The target is the probable chemoreceptor glutamine deamidase CheD from Formivibrio citricus.

Target sequence: MNKRQEQGEAKRGAYLDPRFRLPLISLMPGEFQAGRGETGFTTLLGSCVAACIWDQDTGIGGMNHFLLPDSGDIDPTHAGWAKAARYGDHAMELLINKLIALGARREHLCAKLFGGGAVLAGSTSLIGERNAEFARRYLEIEGIQVMAQDLGGPLARQAYFFPANGEAFVRRITGTNRDLVMREIAFAKQLQQEETQGSVFLF

Starting nanobody, numbered sequentially along the chain: QVQLVESGGGLVQPGGSLRLSCAASRSLLGFLVLGWYRQAPGKERESVASHLLGKFIGYADSVKGRFTISRDNAKNTVYLQMNSLKPEDTAVYYCTTLAARERPDSWGQGTQVTVSS

Here is the predicted structure of the unmutated complex.
């Protein structure tokens, strides 16, 4: 069967964060989750982007964590960028479909965006820009208003999002985070390999 | 479902120029990727040029410096300006688009370009 790591629903349970005194679910790269209560979501972002999307009327909402596969360096033409855009489209589709399944209405959705930082060597600043631009453009095309953003720049971020009232918090992280860098490299490498191993959603 | 119609192909001598057009049945602003592929007889389709998110442009190495992708949003039209044409550019050229939540990608019928003395 399919052994590659796909973008999927985070399965780990919530923990109580002493700062917020609310349950939080932590998301790893390639994960998303949504909910209908006080539970929030958090994720550590380098060049990846988190889209925080919620229904303003119900407070149903969630967060994803993705990057575009870097097929542009290998195939900078339509084929490479189509693959990257399809991955990003799927990442957004999974989150939005989960929100709708929970009872959100598409016309009530709005968003906040975080990440897209230049946290790897200088060449990676373009990767973060592409991820951020994809998220902004996707939401614009889909008619989902971005209410706030903290994108780009040289710093990593820890983002927190609470769908019940749409509040988000960002802590910018100074200094080099080697664990984050290695994690993003591994995730990017995994995405480059998915087409050669997988038999699921291709094209 | 978007409809794409390519035009502007034809027979041209080596060193010549052609401009291909691709008319879309709806606004180009709604697409994530716009691009051009070509397929020569007996060969697989290959990507030629692409325009990601209206901001990032890429070209195959074999056409860099000779081909330019552009767009006119008011006319819902994507262009491929092809200069310094070579016999190896002979192919059917296809316009393609990628939209959010729509599968598969949309393709035109193609337009023939023949570079021959």
């Amino acid at each position: 069967m399919n052994k590659r790591q796909e973008q999927g629903e985070a399965k780990r349970g919530a923990y109580l964060d002493p700062r917020f005194r609310l349950p939080l679910i932590s998301l790893m790269p390639g994960e998303f989750q949504a909910g209908r209560g006080e539970t929030g979501f958090t994720t550590l972002l380098g060049s990846c982007v988190a889209a925080c999307i919620w229904d303003q009327d119900t407070g149903i909402g969630g967060m994803n964590h993705f990057l575009l596969p870097d097929s542009g360096d290998i195939d900078p033409t339509h084929a490479g960028w189509a693959k990257a855009a399809r991955y990003g489209d799927h990442a957004m589709e999974l989150l939005i479909n989960k929100l709708i399944a929970l009872g959100a209405r598409r016309e009530h959705l709005c968003a906040k965006l975080f990440g897209g930082g230049a946290v790897l060597a200088g060449s990676t600043s373009l990767i973060g820009e592409r991820n951020a631009e994809f998220a902004r453009r996707y939401l614009e095309i889909e008619g989902i208003q971005v209410m706030a953003q903290d994108l780009g720049g040289p710093l990593a971020r820890q983002a927190y999002f609470f769908p019940a009232n749409g509040e988000a918090f960002v802590r910018r992280i100074t200094g080099t985070n080697r664990d984050l860098v290695m994690r993003e490299i591994a995730f990017a490498k995994q995405l480059q390999q998915e087409e050669t191993q997988g038999s699921v959603f291709l094209f | 479902q978007v409809q794409l119609v390519e035009s502007g192909g034809g027979l041209v001598q080596p060193g010549g120029s052609l401009r291909l057009s691709c008319a879309a049945s709806r606004s180009l602003l709604g697409f994530l990727v716009l691009g051009w592929y070509r397929q020569a007889p007996g060969k697989e389709r290959e990507s030629v040029a692409s325009h990601l998110l209206g901001k990032f442009i890429g070209y195959a190495d074999s056409v860099k410096g000779r081909f330019t992708i552009s767009r006119d949003n008011a006319k819902n039209t994507v262009y491929l300006q092809m200069n310094s044409l070579k016999p190896e550019d002979t192919a059917v050229y296809y316009c393609t688009t990628l939209a959010a939540r729509e599968r598969p990608d949309s393709w035109g019928q193609g337009t023939q370009v023949t570079v021959s003395s």

All structures and binding effects here are model predictions, and experiments might show otherwise.

The first step combines the binder mutations F31N in CDR1 and G58R in CDR2. Modeling suggests that the binder loses much of its affinity. Beforehand, F31 grazes target I141, and G58 grazes target P76 and W81. The variant cannot be placed reliably on the target, so neither mutation can be singled out. The starting design remains the incumbent, the best design so far.

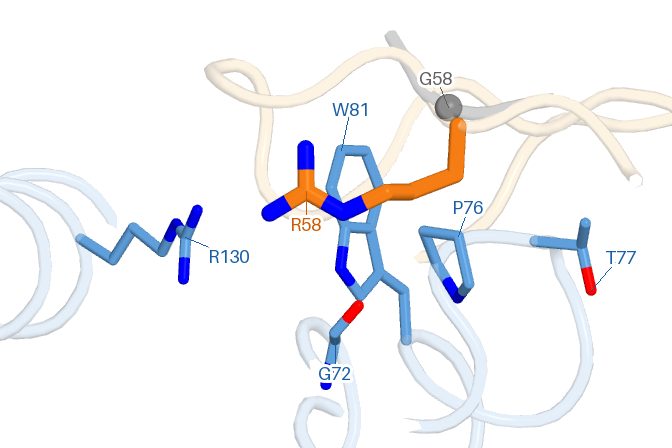
G58R overlaid on the earlier pose near target P76, T77 and W81, with the old side chain gray, the new one orange and target residues blue. Each close-up shows one of several predicted models, with close polar atoms joined by dashes; the text follows the consensus of the predictions, so the two can differ.

The next step pairs G35T in CDR1 with G58L, which is predicted to weaken the interaction greatly. G35 originally just brushes target H78, and the variant has no dependable binding mode. Both steps so far put a large side chain at binder position 58, hinting at limited room there, though neither isolates it.

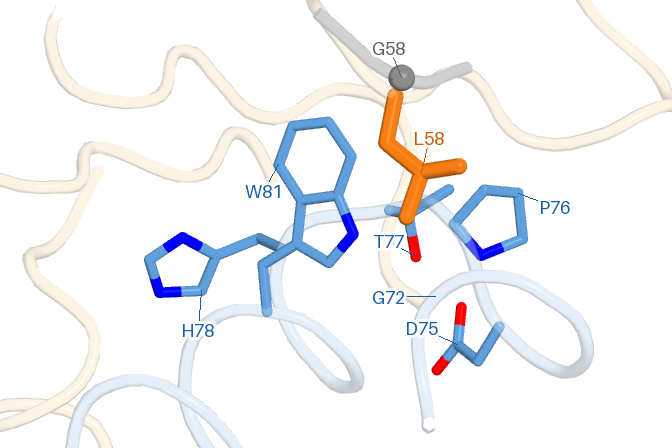
G58L overlaid on the earlier pose near target P76, H78 and W81.

With V33F in CDR1 and F56M in CDR2, one would expect far weaker binding than the incumbent's. Binder V33 rests against target H78 and W81, and F56 against target R130 and E133. The variant's placement is uncertain. A phenyl ring may overfill the valine's space, but the two effects cannot be separated.

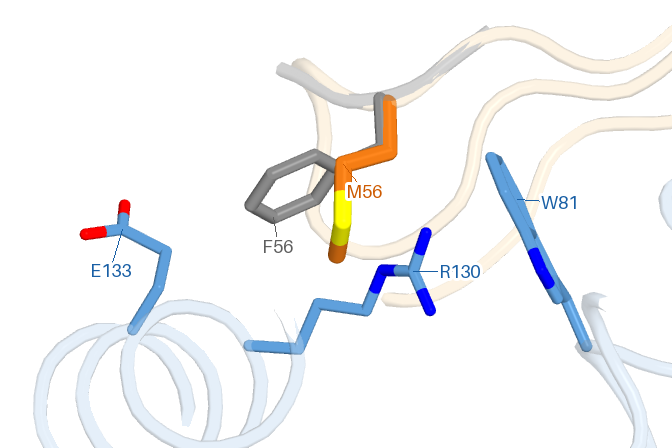
F56M overlaid on the earlier pose near target W81, R130 and E133.

Following L52R in CDR2, the modeled complex is much less stable. The leucine lies against target W81, whereas the arginine variant finds no convincing fit. This spot probably suits a compact hydrophobic group better than a long, charged one. The starting design is still the incumbent.

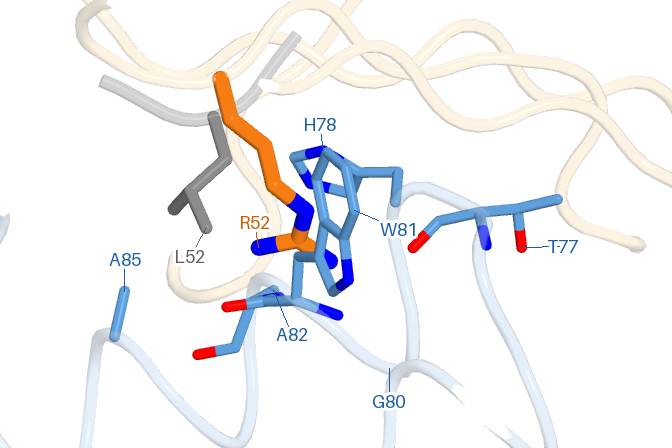
L52R overlaid on the earlier pose near target H78, W81 and A82.

For L29S in CDR1 together with G54P in CDR2, predicted target engagement improves. Serine keeps the leucine's backbone hydrogen bond to target R137, and proline touches target E133 and R137 lightly where glycine had no steady contact. The binder also shifts. Its F31 gains a backbone hydrogen bond to R137, and its L32 reaches target Y138 and I141, while V33 leaves target H78 and Y37 leaves target H78 and A79. Proline may stiffen CDR2 usefully, but the credit belongs to the pair, and both are carried forward.

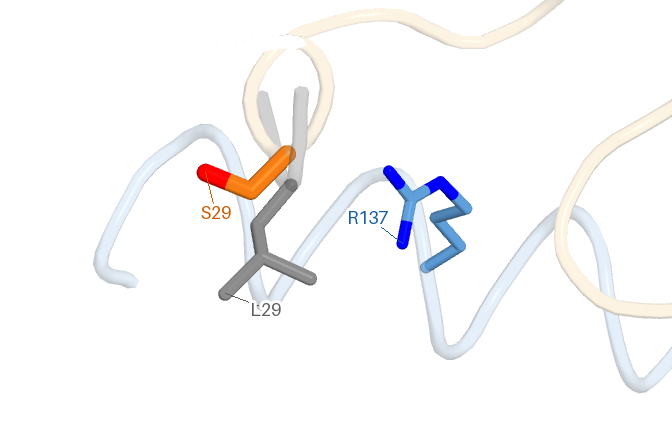
L29S beside target R137.

Modeling suggests that, upon G58A, the binder gains affinity. The glycine skims target T77, H78, A79 and W81, and the alanine skims S71 and W81. Such light contacts explain little, but a methyl group may steady the backbone while fitting where arginine and leucine perhaps could not. G58A joins the incumbent.

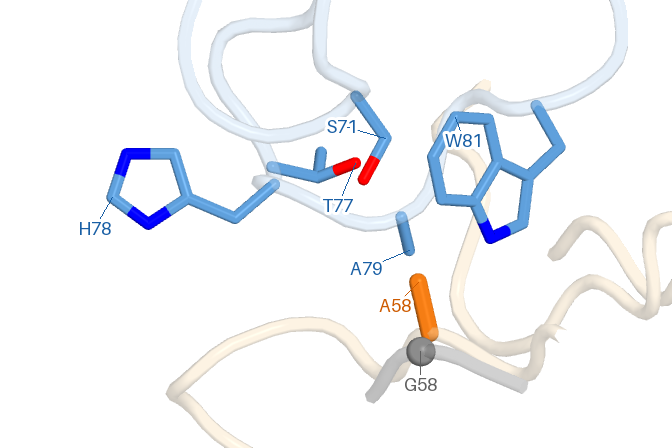
G58A near target S71, T77, H78, A79 and W81.

The predicted effect of R101P, in CDR3, is a much weaker interaction. The arginine forms a salt bridge with target E142, leans on E142 and R106 despite the latter's like charge, and hydrogen-bonds through its backbone to target D89. The proline variant has no reliable pose. Proline lacks both the charge and the backbone NH, and either loss could matter.

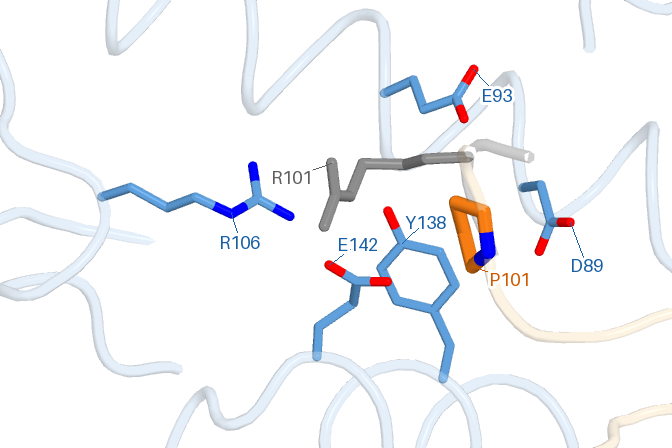
R101P near target D89, R106 and E142.

One would expect the L32F variant, altered in CDR1, to bind far more weakly than the incumbent. Binder L32 nestles against F134, Y138 and I141, a hydrophobic patch on a target helix. With phenylalanine, no clear binding mode emerges, suggesting that the patch needs a particular shape as well as a nonpolar partner.

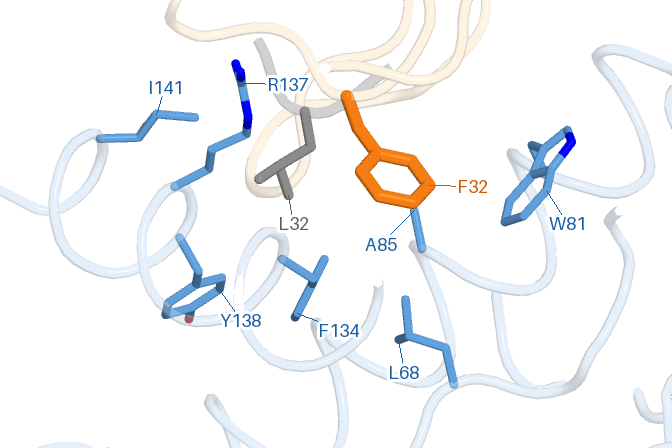
L32F near target F134, Y138 and I141.

Following R101K, the complex is predicted to be less stable. Lysine keeps the salt bridge to target E142 and the backbone bond to D89, but no longer rests on R106. Binder L32 also loses target Y138, and binder E102 loses its backbone bond to target R86. Charge appears to preserve only part of arginine's role, and R101 stays.

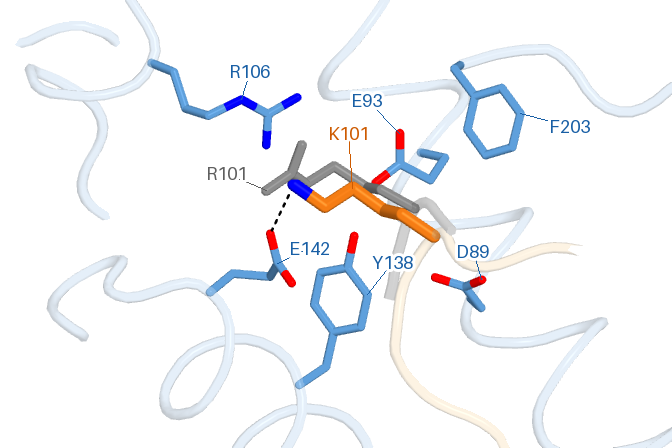
R101K near target D89, R106 and E142.

With K55T in CDR2 and L98V in CDR3, computed engagement rises above the incumbent's. Lysine's salt bridges to target E129 and E133 give way to threonine's side-chain and backbone hydrogen bonds with E133, against which it still packs. Valine keeps leucine's contacts with target A82 and R86 but gives up A85. Shorter, branched side chains may fit more snugly, though neither is tested alone. Both are carried forward.

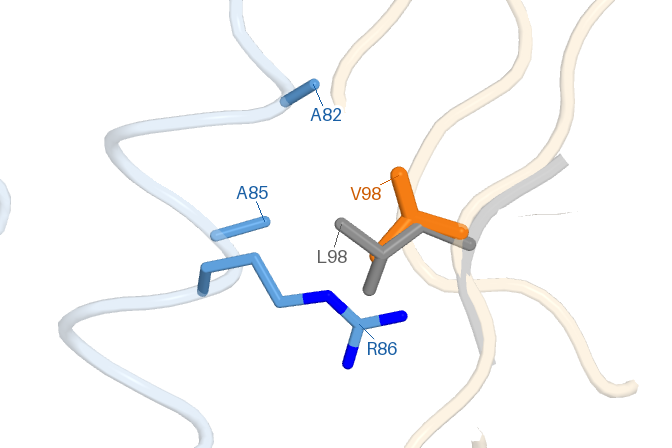
L98V near target A82, A85 and R86.

Modeling suggests that L32W, combined with R103K in CDR3, costs the binder much of its affinity. The mutations replace the leucine on the hydrophobic patch and the arginine that forms salt bridges with target D89 and E93. The resulting pose is unreliable. Tryptophan may crowd the patch, as phenylalanine seems to, leaving the effect of R103K unknown.

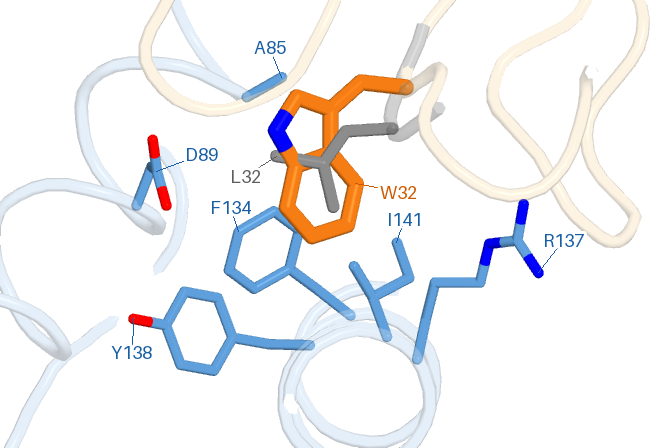
L32W near target F134, Y138 and I141.

F56Y together with R101K is predicted to leave the interaction about as strong. Tyrosine keeps phenylalanine's backbone bond to target W81 and its packing on W81, R130 and E133, but loses L126 and E129. Lysine again keeps E142 and loses R106. The contacts do not explain why R101K carries no net cost here, and the incumbent stands.

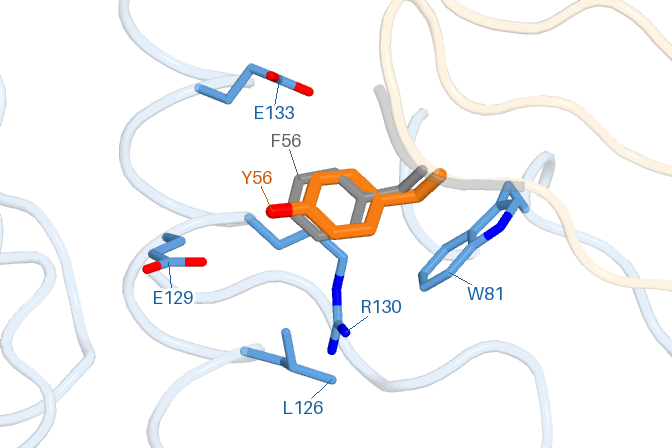
F56Y near target W81, L126, E129, R130 and E133.

With S29Q and F56Q, one would expect binding about as tight as the incumbent's. Binder position 29 keeps its backbone bond to target R137, which needs no particular side chain. Q56 packs only on target W81 and R130 and loses the backbone bond to W81. An aromatic ring thus seems dispensable there, at least in this pairing. Neither mutation is kept.

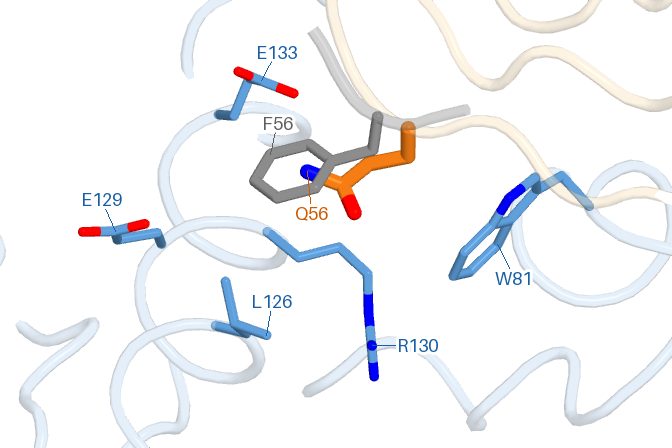
F56Q near target W81, L126, R130 and E133.

Following S29T and L32T, the modeled complex is less stable. T29 retains the backbone bond to target R137, but T32 only grazes target A85, R137 and I141, giving up leucine's hold on the hydrophobic patch. Binder R101 and R103 also lose their bonds to target D89. Threonine at 32 is the likelier cause, being perhaps too small and polar.

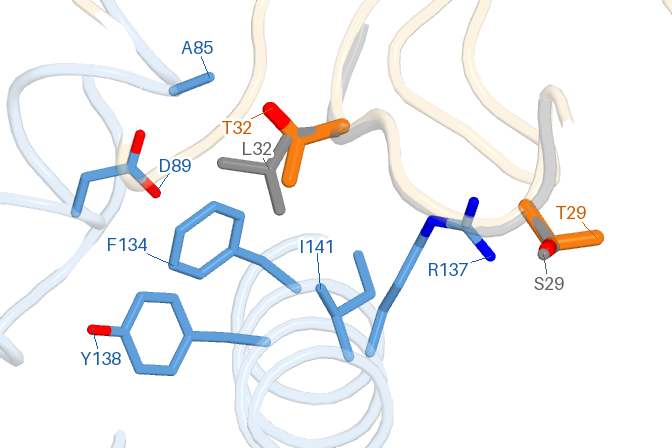
L32T and S29T near target F134, R137, Y138 and I141.

For G30S in CDR1 with S50K in CDR2, predicted engagement falls sharply. G30 only brushes target R137 and I141, whereas S50 sits against target G80 and W81 and hydrogen-bonds to the W81 backbone. The variant cannot be positioned with confidence. A long, charged lysine plausibly fails to fit the serine's niche, though it is not tested alone.

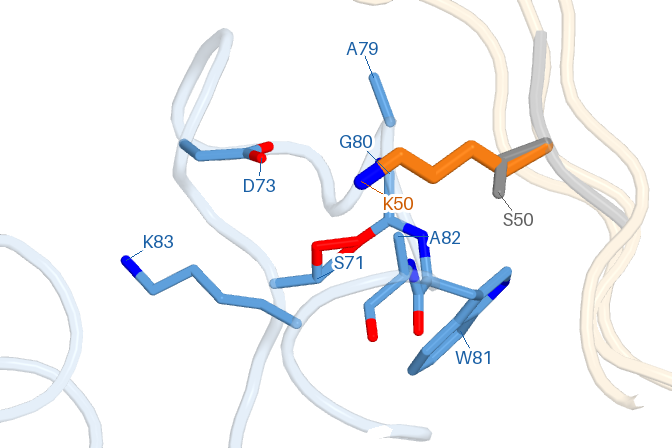
S50K overlaid on the earlier pose near target G80 and W81.

Modeling suggests that, upon R101I and P104S in CDR3, the binder loses a great deal of affinity. Isoleucine keeps the backbone bond to target D89 and packs on Y138 and E142, but cannot form a salt bridge. Binder R103 loses its salt bridge to D89, and L32 slides from Y138 toward target A85 and D89. Neither residue at 104 has steady target contact, so the missing charge at 101 is the more direct explanation.

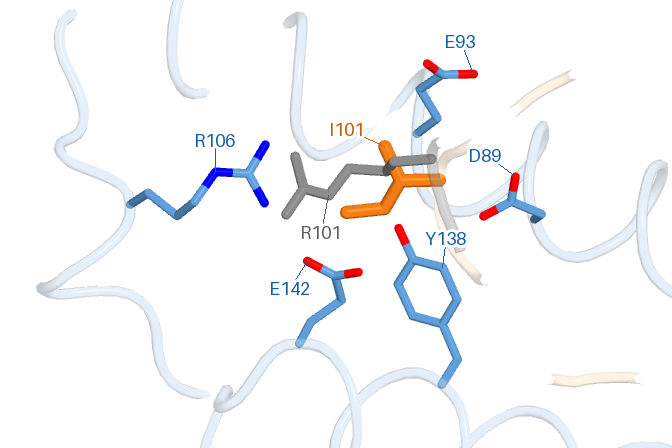
R101I near target D89, Y138 and E142.

A58G with P104E is predicted to weaken the interaction. Alanine by now packs against target W81, which glycine merely skims. E104 makes no steady contact, but neighboring binder R103 loses its salt bridges to target D89 and E93. Removing the methyl group and placing an acid near these acidic residues could both contribute. A58 and P104 stay.

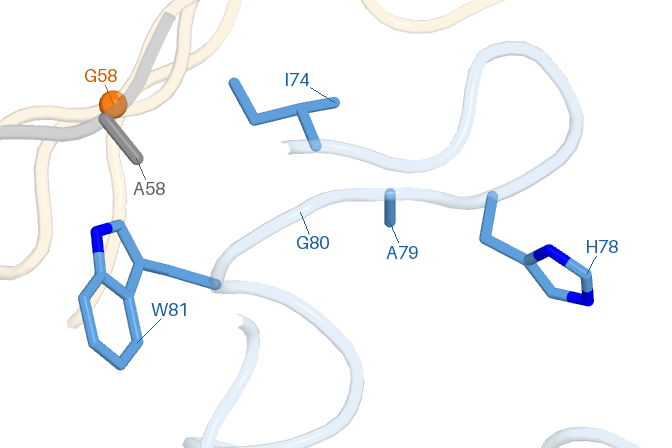
A58G near target A79, G80 and W81.

One would expect the G30Y variant to bind about as tightly as the incumbent. Like glycine, tyrosine only brushes target R137 and I141, although binder L28 gains a backbone bond to R137. Position 30 apparently has room for bulk, which points further to S50K in the earlier pairing. G30Y is not kept.

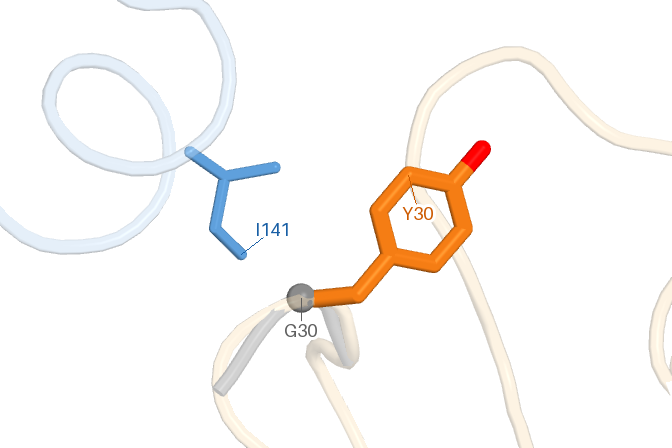
G30Y beside target I141.

The best design overall carries L29S, G54P, K55T, G58A and L98V. It has a confidently modeled interface and is predicted to bind far better than the starting nanobody.

Final sequence: QVQLVESGGGLVQPGGSLRLSCAASRSLSGFLVLGWYRQAPGKERESVASHLLPTFIAYADSVKGRFTISRDNAKNTVYLQMNSLKPEDTAVYYCTTVAARERPDSWGQGTQVTVSS

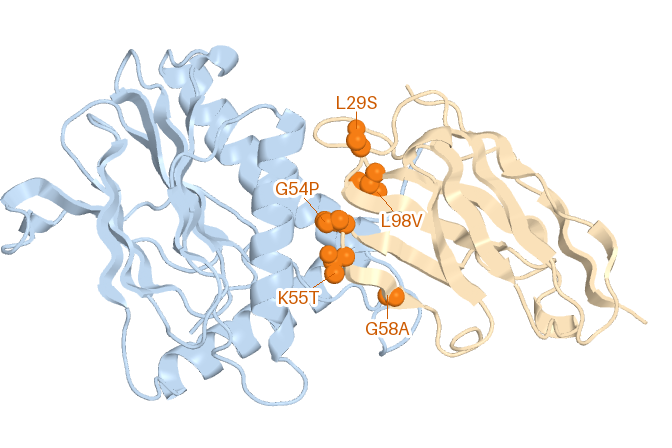
The final complex, with the target pale blue, the binder pale orange and side chains that differ from the start as orange spheres.

The predictions favor a binder that combines close-fitting side chains with a charged CDR3. The target's F134, Y138 and I141 patch is best served by leucine at binder position 32. Around target W81, the favored binder residues are compact: V33, S50, L52 and A58. In CDR3, arginines at 101 and 103 meet target E142, D89 and E93, while D105 pairs with target R86 and V98 rests against it. Binder P54 and T55, each introduced with a partner mutation, sit against target E133, and the CDR1 backbone holds target R137.

Binder positions 29, 30 and 56 appear more tolerant. The predictions argue against aromatic or small polar residues at 32, uncharged residues at 101 and arginine at 52. With less certainty, because these come only from paired mutations, they also disfavor large side chains at 33, 50 and 58 and an acid at 104.